Reshaping a minibinder against a plant alpha-galactosidase

The target is an alpha-galactosidase from a flowering plant, and the sequence used here may cover just one domain. The binding site centres on strands bearing hydrophobic and aromatic side chains, bordered by loops and helical segments.

Target sequence: MTHWKCLAIAVNQDKLGVQGKKVKKNGELEVWAGEPSGKRVAVILWNRGDSKATISAEWSEIGLKSSAIVDACDLWEHTTTHSLQQQIQATLQSHACKMYILAPQ

The starting binder, 72 residues long: MYDKFIGRTFNVAEQELIKGKPYSTIFQGKLLERKGDRLVFNAEDLRTEKIVELIVKIRDIGTKKAIIAVVN

This is the structural model for those sequences.
Amino acid sequence: MTHWKCLAIAVNQDKLGVQGKKVKKNGELEVWAGEPSGKRVAVILWNRGDSKATISAEWSEIGLKSSAIVDACDLWEHTTTHSLQQQIQATLQSHACKMYILAPQ
Amino acid sequence: MYDKFIGRTFNVAEQELIKGKPYSTIFQGKLLERKGDRLVFNAEDLRTEKIVELIVKIRDIGTKKAIIAVVN
């Protein structure tokens, strides 16, 4: 289970972009993303605040086409959500993060 | 298998539980080497913006304690 995430990371290395940058900030809620590369992008949703909050990232904010249909691999939960449209969203406890690999279909 | 990623840039998230609540710290930087059961990164701590030597136990990767993802 955990070892395939490491292997999947290794196999998915088609020029994922440069070091990730903060692409969106709302108070202590942050979205970080690298440049899209090989159709995939790594995205971090990070709640640096003291209360539970919902964070979203729209495709246009992270360099994907707004019309893209996207599969998201959740790196903490080792699960894939298929066929997302327009955005990815998560509700995060204080000081928690979610990290995803997003792959357009 | 990690050896072939030496020099690559990673996002690293480490998580600890403080009173039952997750507390995540995110680092971005380069994998320098594998020392036995540990990976050594030269990475920026995104809370402090300081460059640090980050050591991650391989057995913690993919658990609730740590994840790594190549970004470059």
């Amino acid at each position: 289970m955990t070892h395939w995430k490491c292997l999947a990371i290794a196999v998915n290395q088609d020029k994922l972009g440069v070091q990730g940058k903060k692409v969106k900030k709302n108070g202590e809620l942050e979205v970080w993303a690298g440049e899209p590369s090989g159709k995939r992008v790594a995205v971090i949703l990070w709640n640096r605040g003291d209360s539970k909050a919902t964070i979203s990232a729209e495709w246009s904010e992270i360099g994907l086409k707004s019309s893209a249909i996207v599969d998201a691999c959740d790196l903490w939960e080792h699960t894939t959500t298929h066929s997302l449209q327009q955005q990815i969203q998560a509700t995060l406890q204080s000081h928690a993060c979610k990290m995803y690999i997003l792959a357009p279909q | 298998m990690y050896d072939k990623f030496i020099g690559r840039t990673f996002n690293v998230a480490e998580q600890e539980l403080i009173k039952g609540k997750p507390y995540s710290t995110i680092f971005q930087g380069k994998l320098l080497e594998r020392k036995g059961d540990r990976l050594v990164f030269n990475a920026e701590d995104l809370r402090t913006e300081k460059i640090v030597e980050l050591i991650v136990k391989i057995r913690d990767i993919g658990t609730k304690k740590a994840i790594i993802a190549v970004v470059n």

All structures and binding outcomes here come from computational prediction, not measurement. Each variant is made from, and compared with, the best design so far, which I call the baseline. Target residues are labelled as such, and the rest are the binder's.

The first variant combines R8→N, G62→D and A66→R. R8 grazes target Q13, A66 grazes target W76, and G62 has no consistent partner. With these substitutions, the complex is predicted to form far less readily. No reliable binding arrangement emerges, so the contacts cannot tell us why.

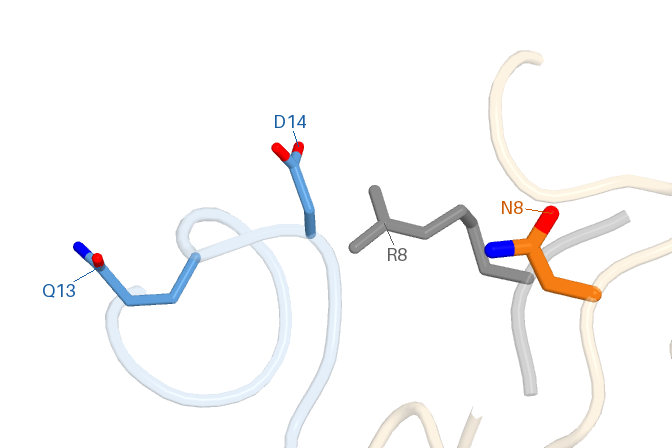
R8→N beside target Q13 and D14, with the old side chain gray, the new one orange and target residues blue, as in all close-ups. In every panel, a dashed line is a polar contact in that particular model; a bond that most other predictions lack is treated as absent in the text.

Next come P22→E, E44→R and A69→E. P22 rests on target Q93 and A96, A69 brushes target L75 and M99, and E44 makes no lasting contact. Put simply, this binder is expected to stick far less tightly. Its placement is again uncertain, though a charge at 69 could be costly beside those hydrophobic residues.

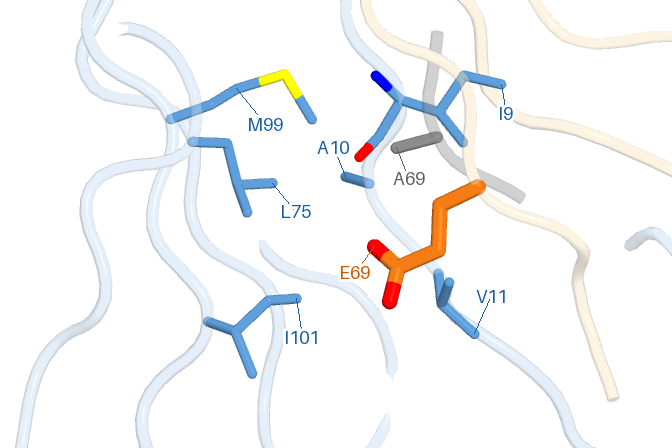
A69→E with target L75, M99 and I101.

Another variant carries Q28→G, T63→V and V70→L. Q28 hydrogen bonds to the backbone of target G20, T63 skims target W76, and V70 lies against target Q13. What the trio does, basically, is reduce predicted binding. L70 meets target A10 and N12 instead, while T9 loses target Q19. Glycine has no side chain to supply the Q28 hydrogen bond, which may contribute.

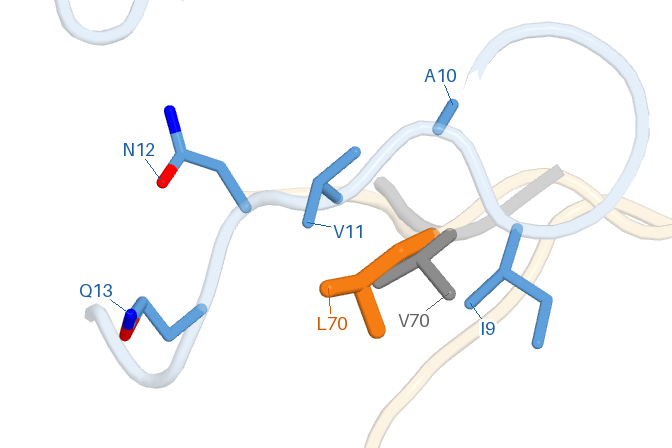
V70→L with target A10, N12 and Q13.

Now take V56→I, I67→V and V71→I. V56 has no stable target contact, I67 sits against target L75, W76 and M99, and V71 touches target Q19. For this variant, the computed affinity improves, and it becomes the baseline. V67 and I71 keep the same partners, while Y2 and F5 gain target L7 and V11, respectively. These small changes in hydrophobic shape may let the binder's N-terminus settle against the target, but no single substitution can be credited.

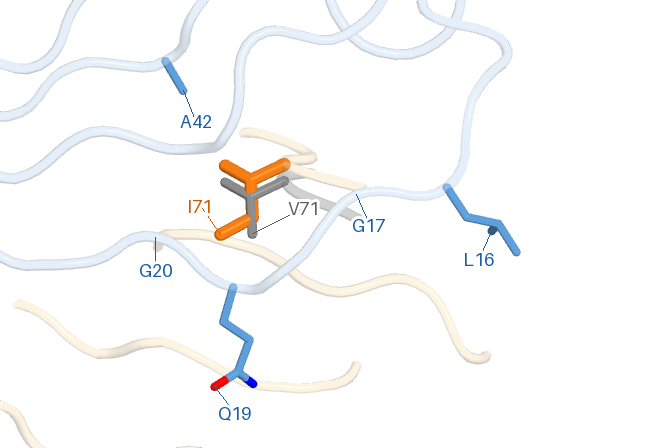
V71→I with target G17, Q19 and G20.

F10→L, I26→L and V70→A follow. F10 lacks a regular partner, I26 contacts target I44, W46 and C97, and V70 now just reaches target A10. Modelling suggests far poorer binding. L26 keeps those neighbours, A70 meets target V11 and Q13, and I71 moves from target Q19 to G20. The contacts do not explain so large a drop.

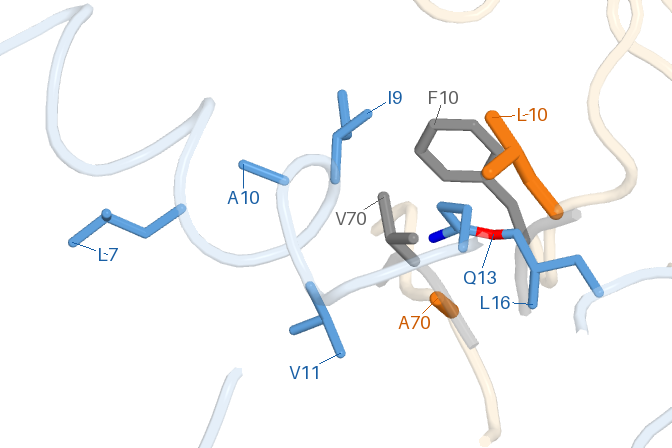
V70→A and F10→L with target I9, A10, V11 and Q13.

The next pair is R47→M and V67→F. R47, in a loop, leans on target W46 and makes a backbone hydrogen bond to target R48, despite their like charges. V67, on the fifth strand, occupies the patch formed by target L75, W76 and M99. In the prediction, this variant behaves as a severely compromised binder, with no dependable placement. Phenylalanine may be too bulky for the patch, although M47 could share the blame.

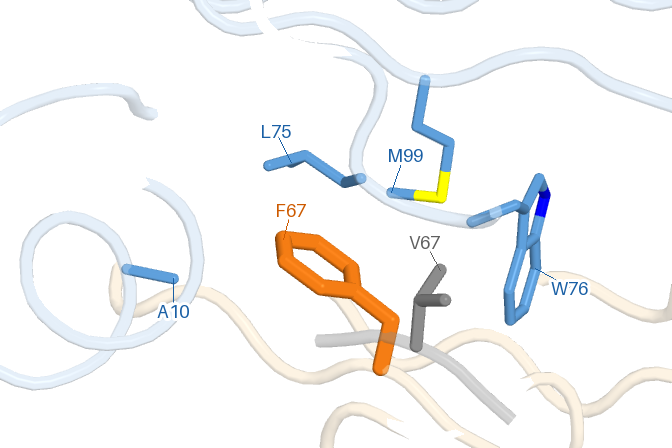
V67→F with target L75, W76 and M99.

Y23→R, R47→E and V67→A alter those same two positions, plus a tyrosine touching target H95. The resulting complex is predicted to form less readily. R23 retains its partner and E47 keeps target W46, but the hydrogen bond to target R48 goes. A67 reaches only target W76, which suggests that alanine is too short to cover the patch.

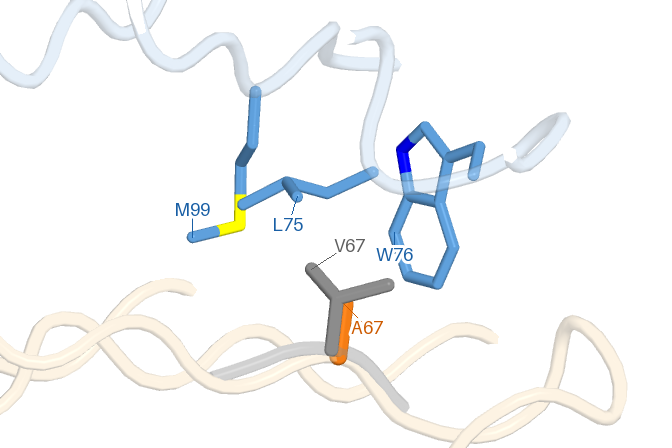
V67→A with target L75, W76 and M99.

Then come M1→V, R47→S and V67→I. M1 lies against target W4 and L7, with R47 and V67 placed as before. Put simply, the modelled binder sticks less tightly. S47 keeps the packing and backbone bond, and I67 covers the same patch, but V1 disengages and Y2 loses target L7. A looser N-terminus is one plausible cause, and the return to isoleucine at 67 another.

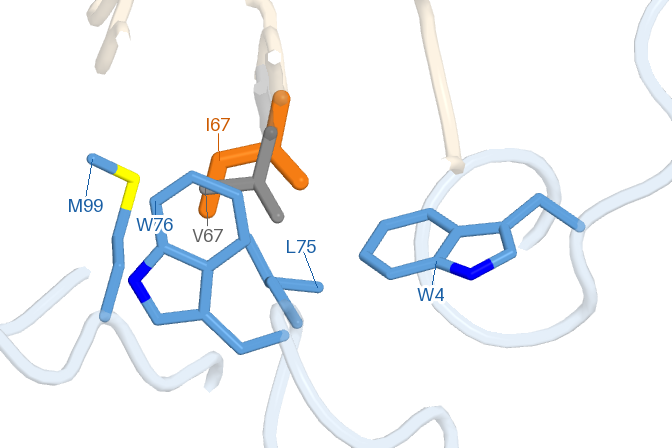
V67→I with target W4, L75, W76 and M99.

A66→V and V70→L enlarge residues that only graze target W76 and A10, respectively. Their net effect is to reduce predicted binding. L70 gains a backbone hydrogen bond with target A10 and contact with target Q13, yet M1 and Y2 both lose target L7. The local gain may come at the N-terminus's expense.

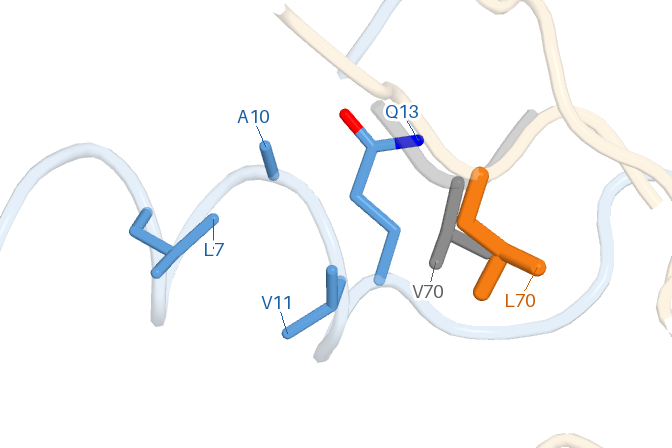
V70→L with target L7, A10 and Q13.

Consider N11→F, R47→E and A66→I. N11, on the first strand, touches target I44, R47 adjoins target W46 and R48, and A66 skims target W76. The computed affinity improves greatly, and all three enter the baseline. The binder shifts, and F11 nestles among target G20, W32, A33, A42, I44 and M99. I71 gains a backbone hydrogen bond with target E35, while the N-terminal contacts with target L7 and V11 disappear. E47 and I66 touch the target only lightly.

The likeliest explanation is that an aromatic ring fills a hydrophobic hollow that a small polar amide leaves mostly empty. Removing repulsion with target R48 may help too, but E47 also appears in an earlier losing variant, and nothing here separates the contributions.

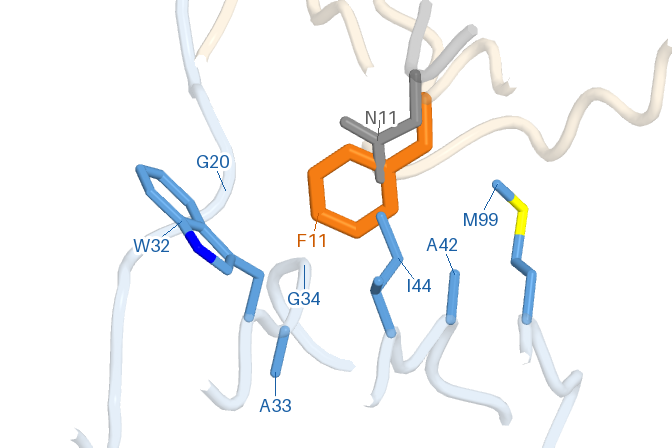
N11→F with target G20, W32, A33, A42, I44 and M99.

The following variant has E14→R, L46→V and V67→L. E14 brushes target W76, L46 rests on target W32 and W46, and V67 holds its usual patch. The prediction points to far poorer binding. V46 and L67 keep their partners, and E47 even forms a salt bridge with target R48, but the binder moves and I71 loses its bond to target E35. Altered side-chain shapes may spoil the fit despite similar chemistry.

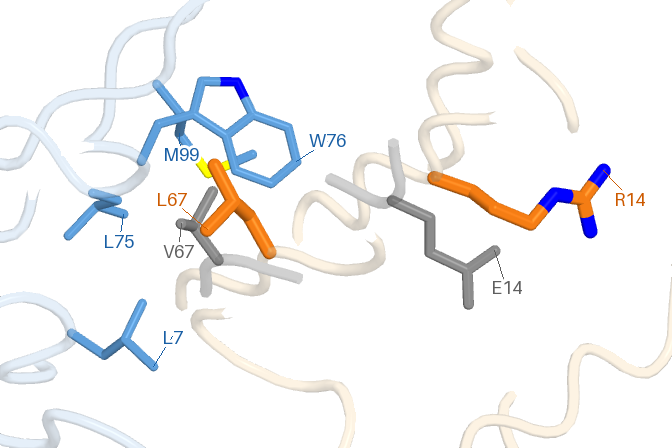
V67→L and E14→R with target L75, W76 and M99.

S24→N and K30→Y both lie on the second strand. S24 hydrogen bonds to the backbones of target H95 and C97 and touches target A96, while K30 grazes target L16. This variant is modelled as an improved binder and becomes the baseline. N24 preserves the serine's interactions, and Y30 skims target Q19. I71 gains target G20 but loses target Q19 and its bond to target E35. Asparagine suits a hydrogen-bonding position, though the contacts offer no clear reason for the gain.

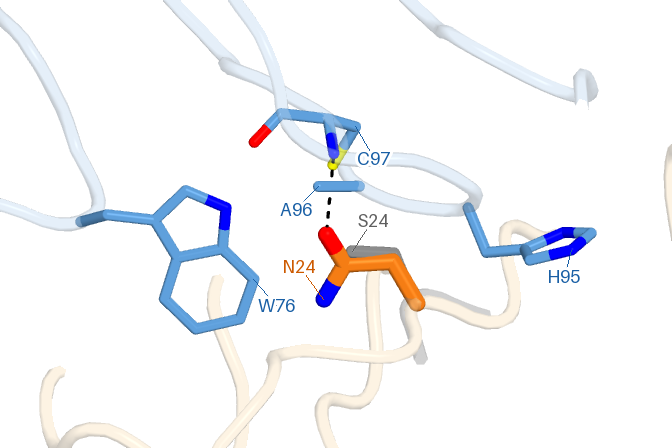
S24→N with target H95, A96 and C97.

Next are G62→L, K64→H and I68→F. G62 now makes a backbone hydrogen bond to target H78, K64 brushes target W76, and I68 brushes target L75 and M99. This complex is expected to form far less readily. The binder shifts, H64 hydrogen bonds to target H78, L62 disengages, and I71 loses target G34. Glycine may permit a loop shape that leucine disfavors.

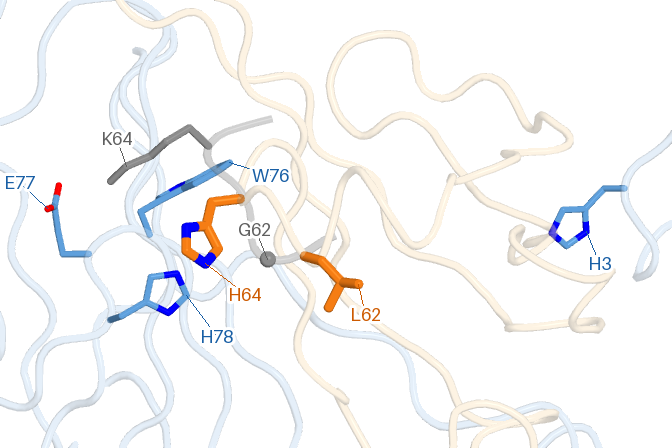
K64→H and G62→L with target W76, E77 and H78.

Another variant pairs Q15→F with G62→L. Q15 lies against target W76, and G62 has its bond to target H78. In short, the binder is predicted to stick far less tightly. F15 keeps its partner, but the binder moves, the bond from position 62 vanishes again, and E47 loses target W46. Suspicion of L62 grows, although neither variant isolates it.

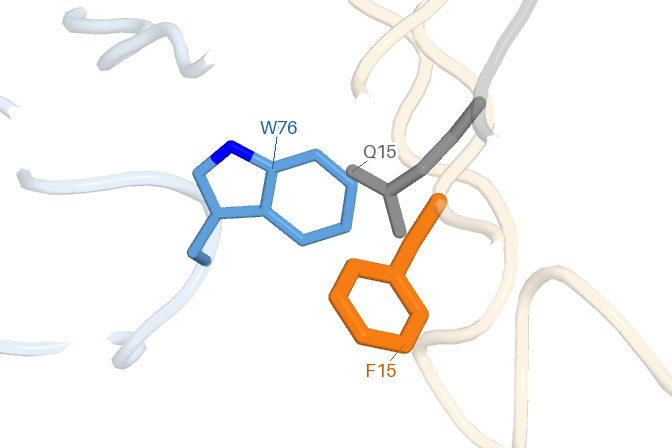
Q15→F with target W76.

Q15→N, Q28→E and E47→N are all polar exchanges. The original residues touch target W76, target Q19 and G20, and target W46, respectively. Together they reduce computed binding. N15 keeps its contact, and E28 retains the hydrogen bond to target G20 but no longer packs against it. N47 trades target W46 for a backbone bond to target R48. The lost packing may outweigh that gain.

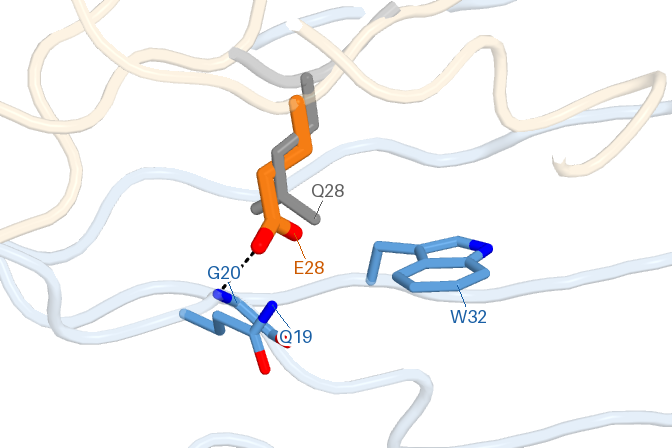
Q28→E with target Q19, G20 and W32.

A13→L and E47→W add bulk where A13 meets target W76 and E47 meets target W46. The predicted affinity declines sharply. L13 additionally reaches target I44, C97 and M99, and W47 lies across target W46 and R48. However, Y23 loses target H95 and I71 loses target G20, so the larger residues may prop the interface apart elsewhere.

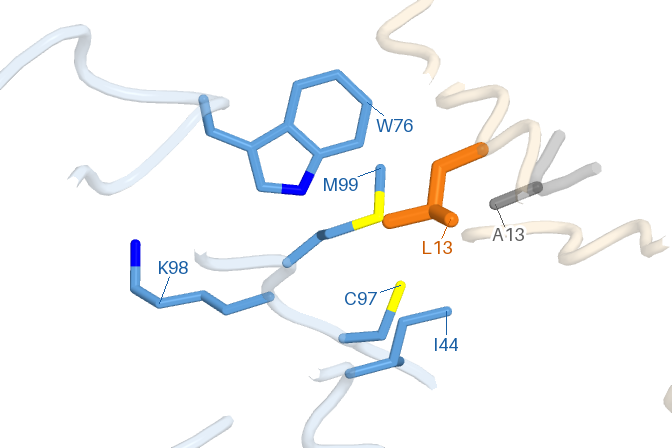
A13→L with target I44, W76, C97 and M99.

Now comes A13→I with E14→N and V67→Y. All three old residues border target W76, E14 only faintly, and V67 also contacts target L75 and M99. Modelling suggests poorer binding. I13 gains the same neighbours as leucine, but Y67 misses target M99, the binder shifts, F11 loses target W32, and G62 loses its hydrogen bond. Crowding is again a reasonable inference.

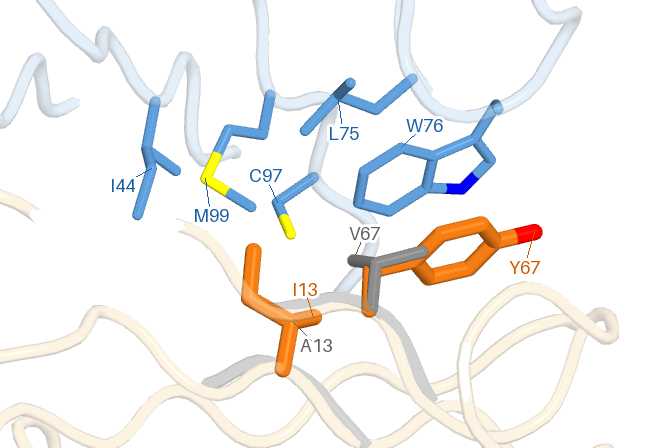
A13→I and V67→Y with target I44, L75, W76, C97 and M99, the old binder superimposed on the new pose.

With F5→Y and A69→I, the starting points are a phenylalanine now without a steady partner and an alanine grazing target A42, L75, M99 and I101. The variant is modelled as a compromised binder. Y5 stays disengaged, and I69 presses against the alanine's neighbours, while F11 loses target W32 and M99. Filling space at 69 seems to compete with seating the ring at 11.

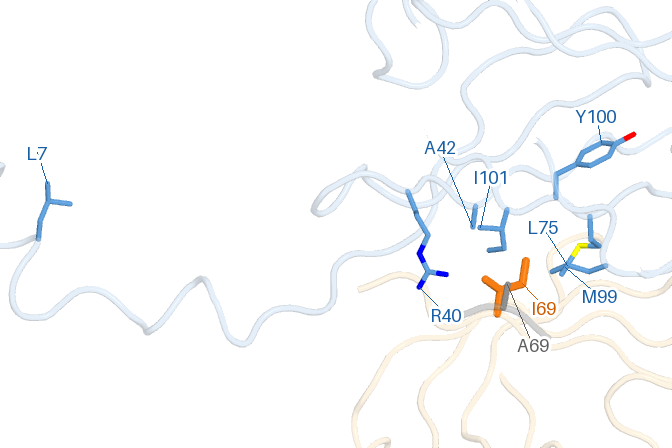
A69→I with target A42, L75, M99 and I101.

Then there are P22→Y, N24→L and G62→S. P22 skims target S94 through A96, N24 bonds to target H95 and C97, and G62 bonds to target H78. The complex is predicted to form less readily. Y22 meets target Q93 and A96, and L24 meets target W46 and C97, but the binder shifts and the hydrogen bonds from 24 and 62 disappear. New ones from T9, Q15 and N42 apparently do not compensate.

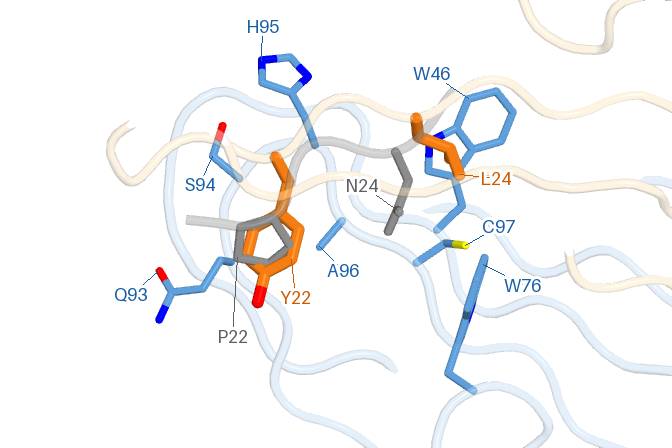
N24→L and P22→Y with target W46, Q93, H95, A96 and C97.

The best design overall is therefore the baseline reached with S24→N and K30→Y, which also carries N11→F, R47→E, V56→I, A66→I, I67→V and V71→I. It is predicted to bind far better than the starting design, and its interface is modelled with confidence.

Final sequence: MYDKFIGRTFFVAEQELIKGKPYNTIFQGYLLERKGDRLVFNAEDLETEKIVELIIKIRDIGTKKIVIAVIN

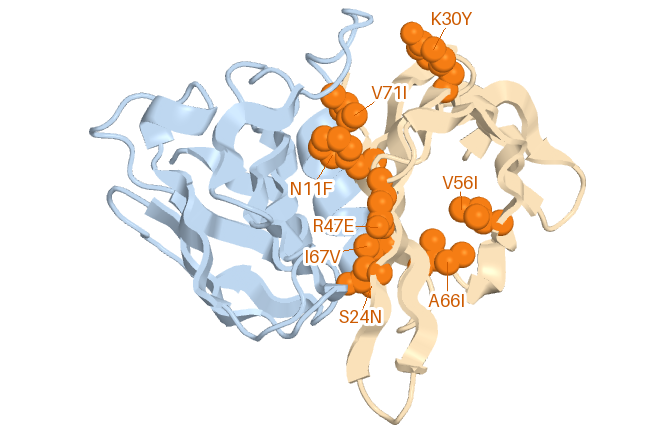
The final complex, with the target pale blue, the binder pale orange and side chains that differ from the start as orange spheres.

Since the substitutions come in groups, preferences at single positions remain inferences. The predictions favor a closely fitted hydrophobic centre: an aromatic ring at 11 among target W32, A42, I44 and M99, isoleucine at 26 against target I44, W46 and C97, leucine at 46 on target W32 and W46, and valine at 67 on target L75, W76 and M99. Around it, they favor neutral hydrogen-bonding side chains at 24 and 28 facing the target backbone, glutamine at 15 against target W76, glycine at 62 beside target H78 and, more tentatively, glutamate at 47 near target R48.

The predictions disfavor extra bulk at 13, 67 and 69, alanine at 67, a charge at 69, and substitutions that sacrifice the hydrogen bonds at 24, 28 or 62. On this target, they tend to reward side chains that fit while leaving the rest of the central interface seated.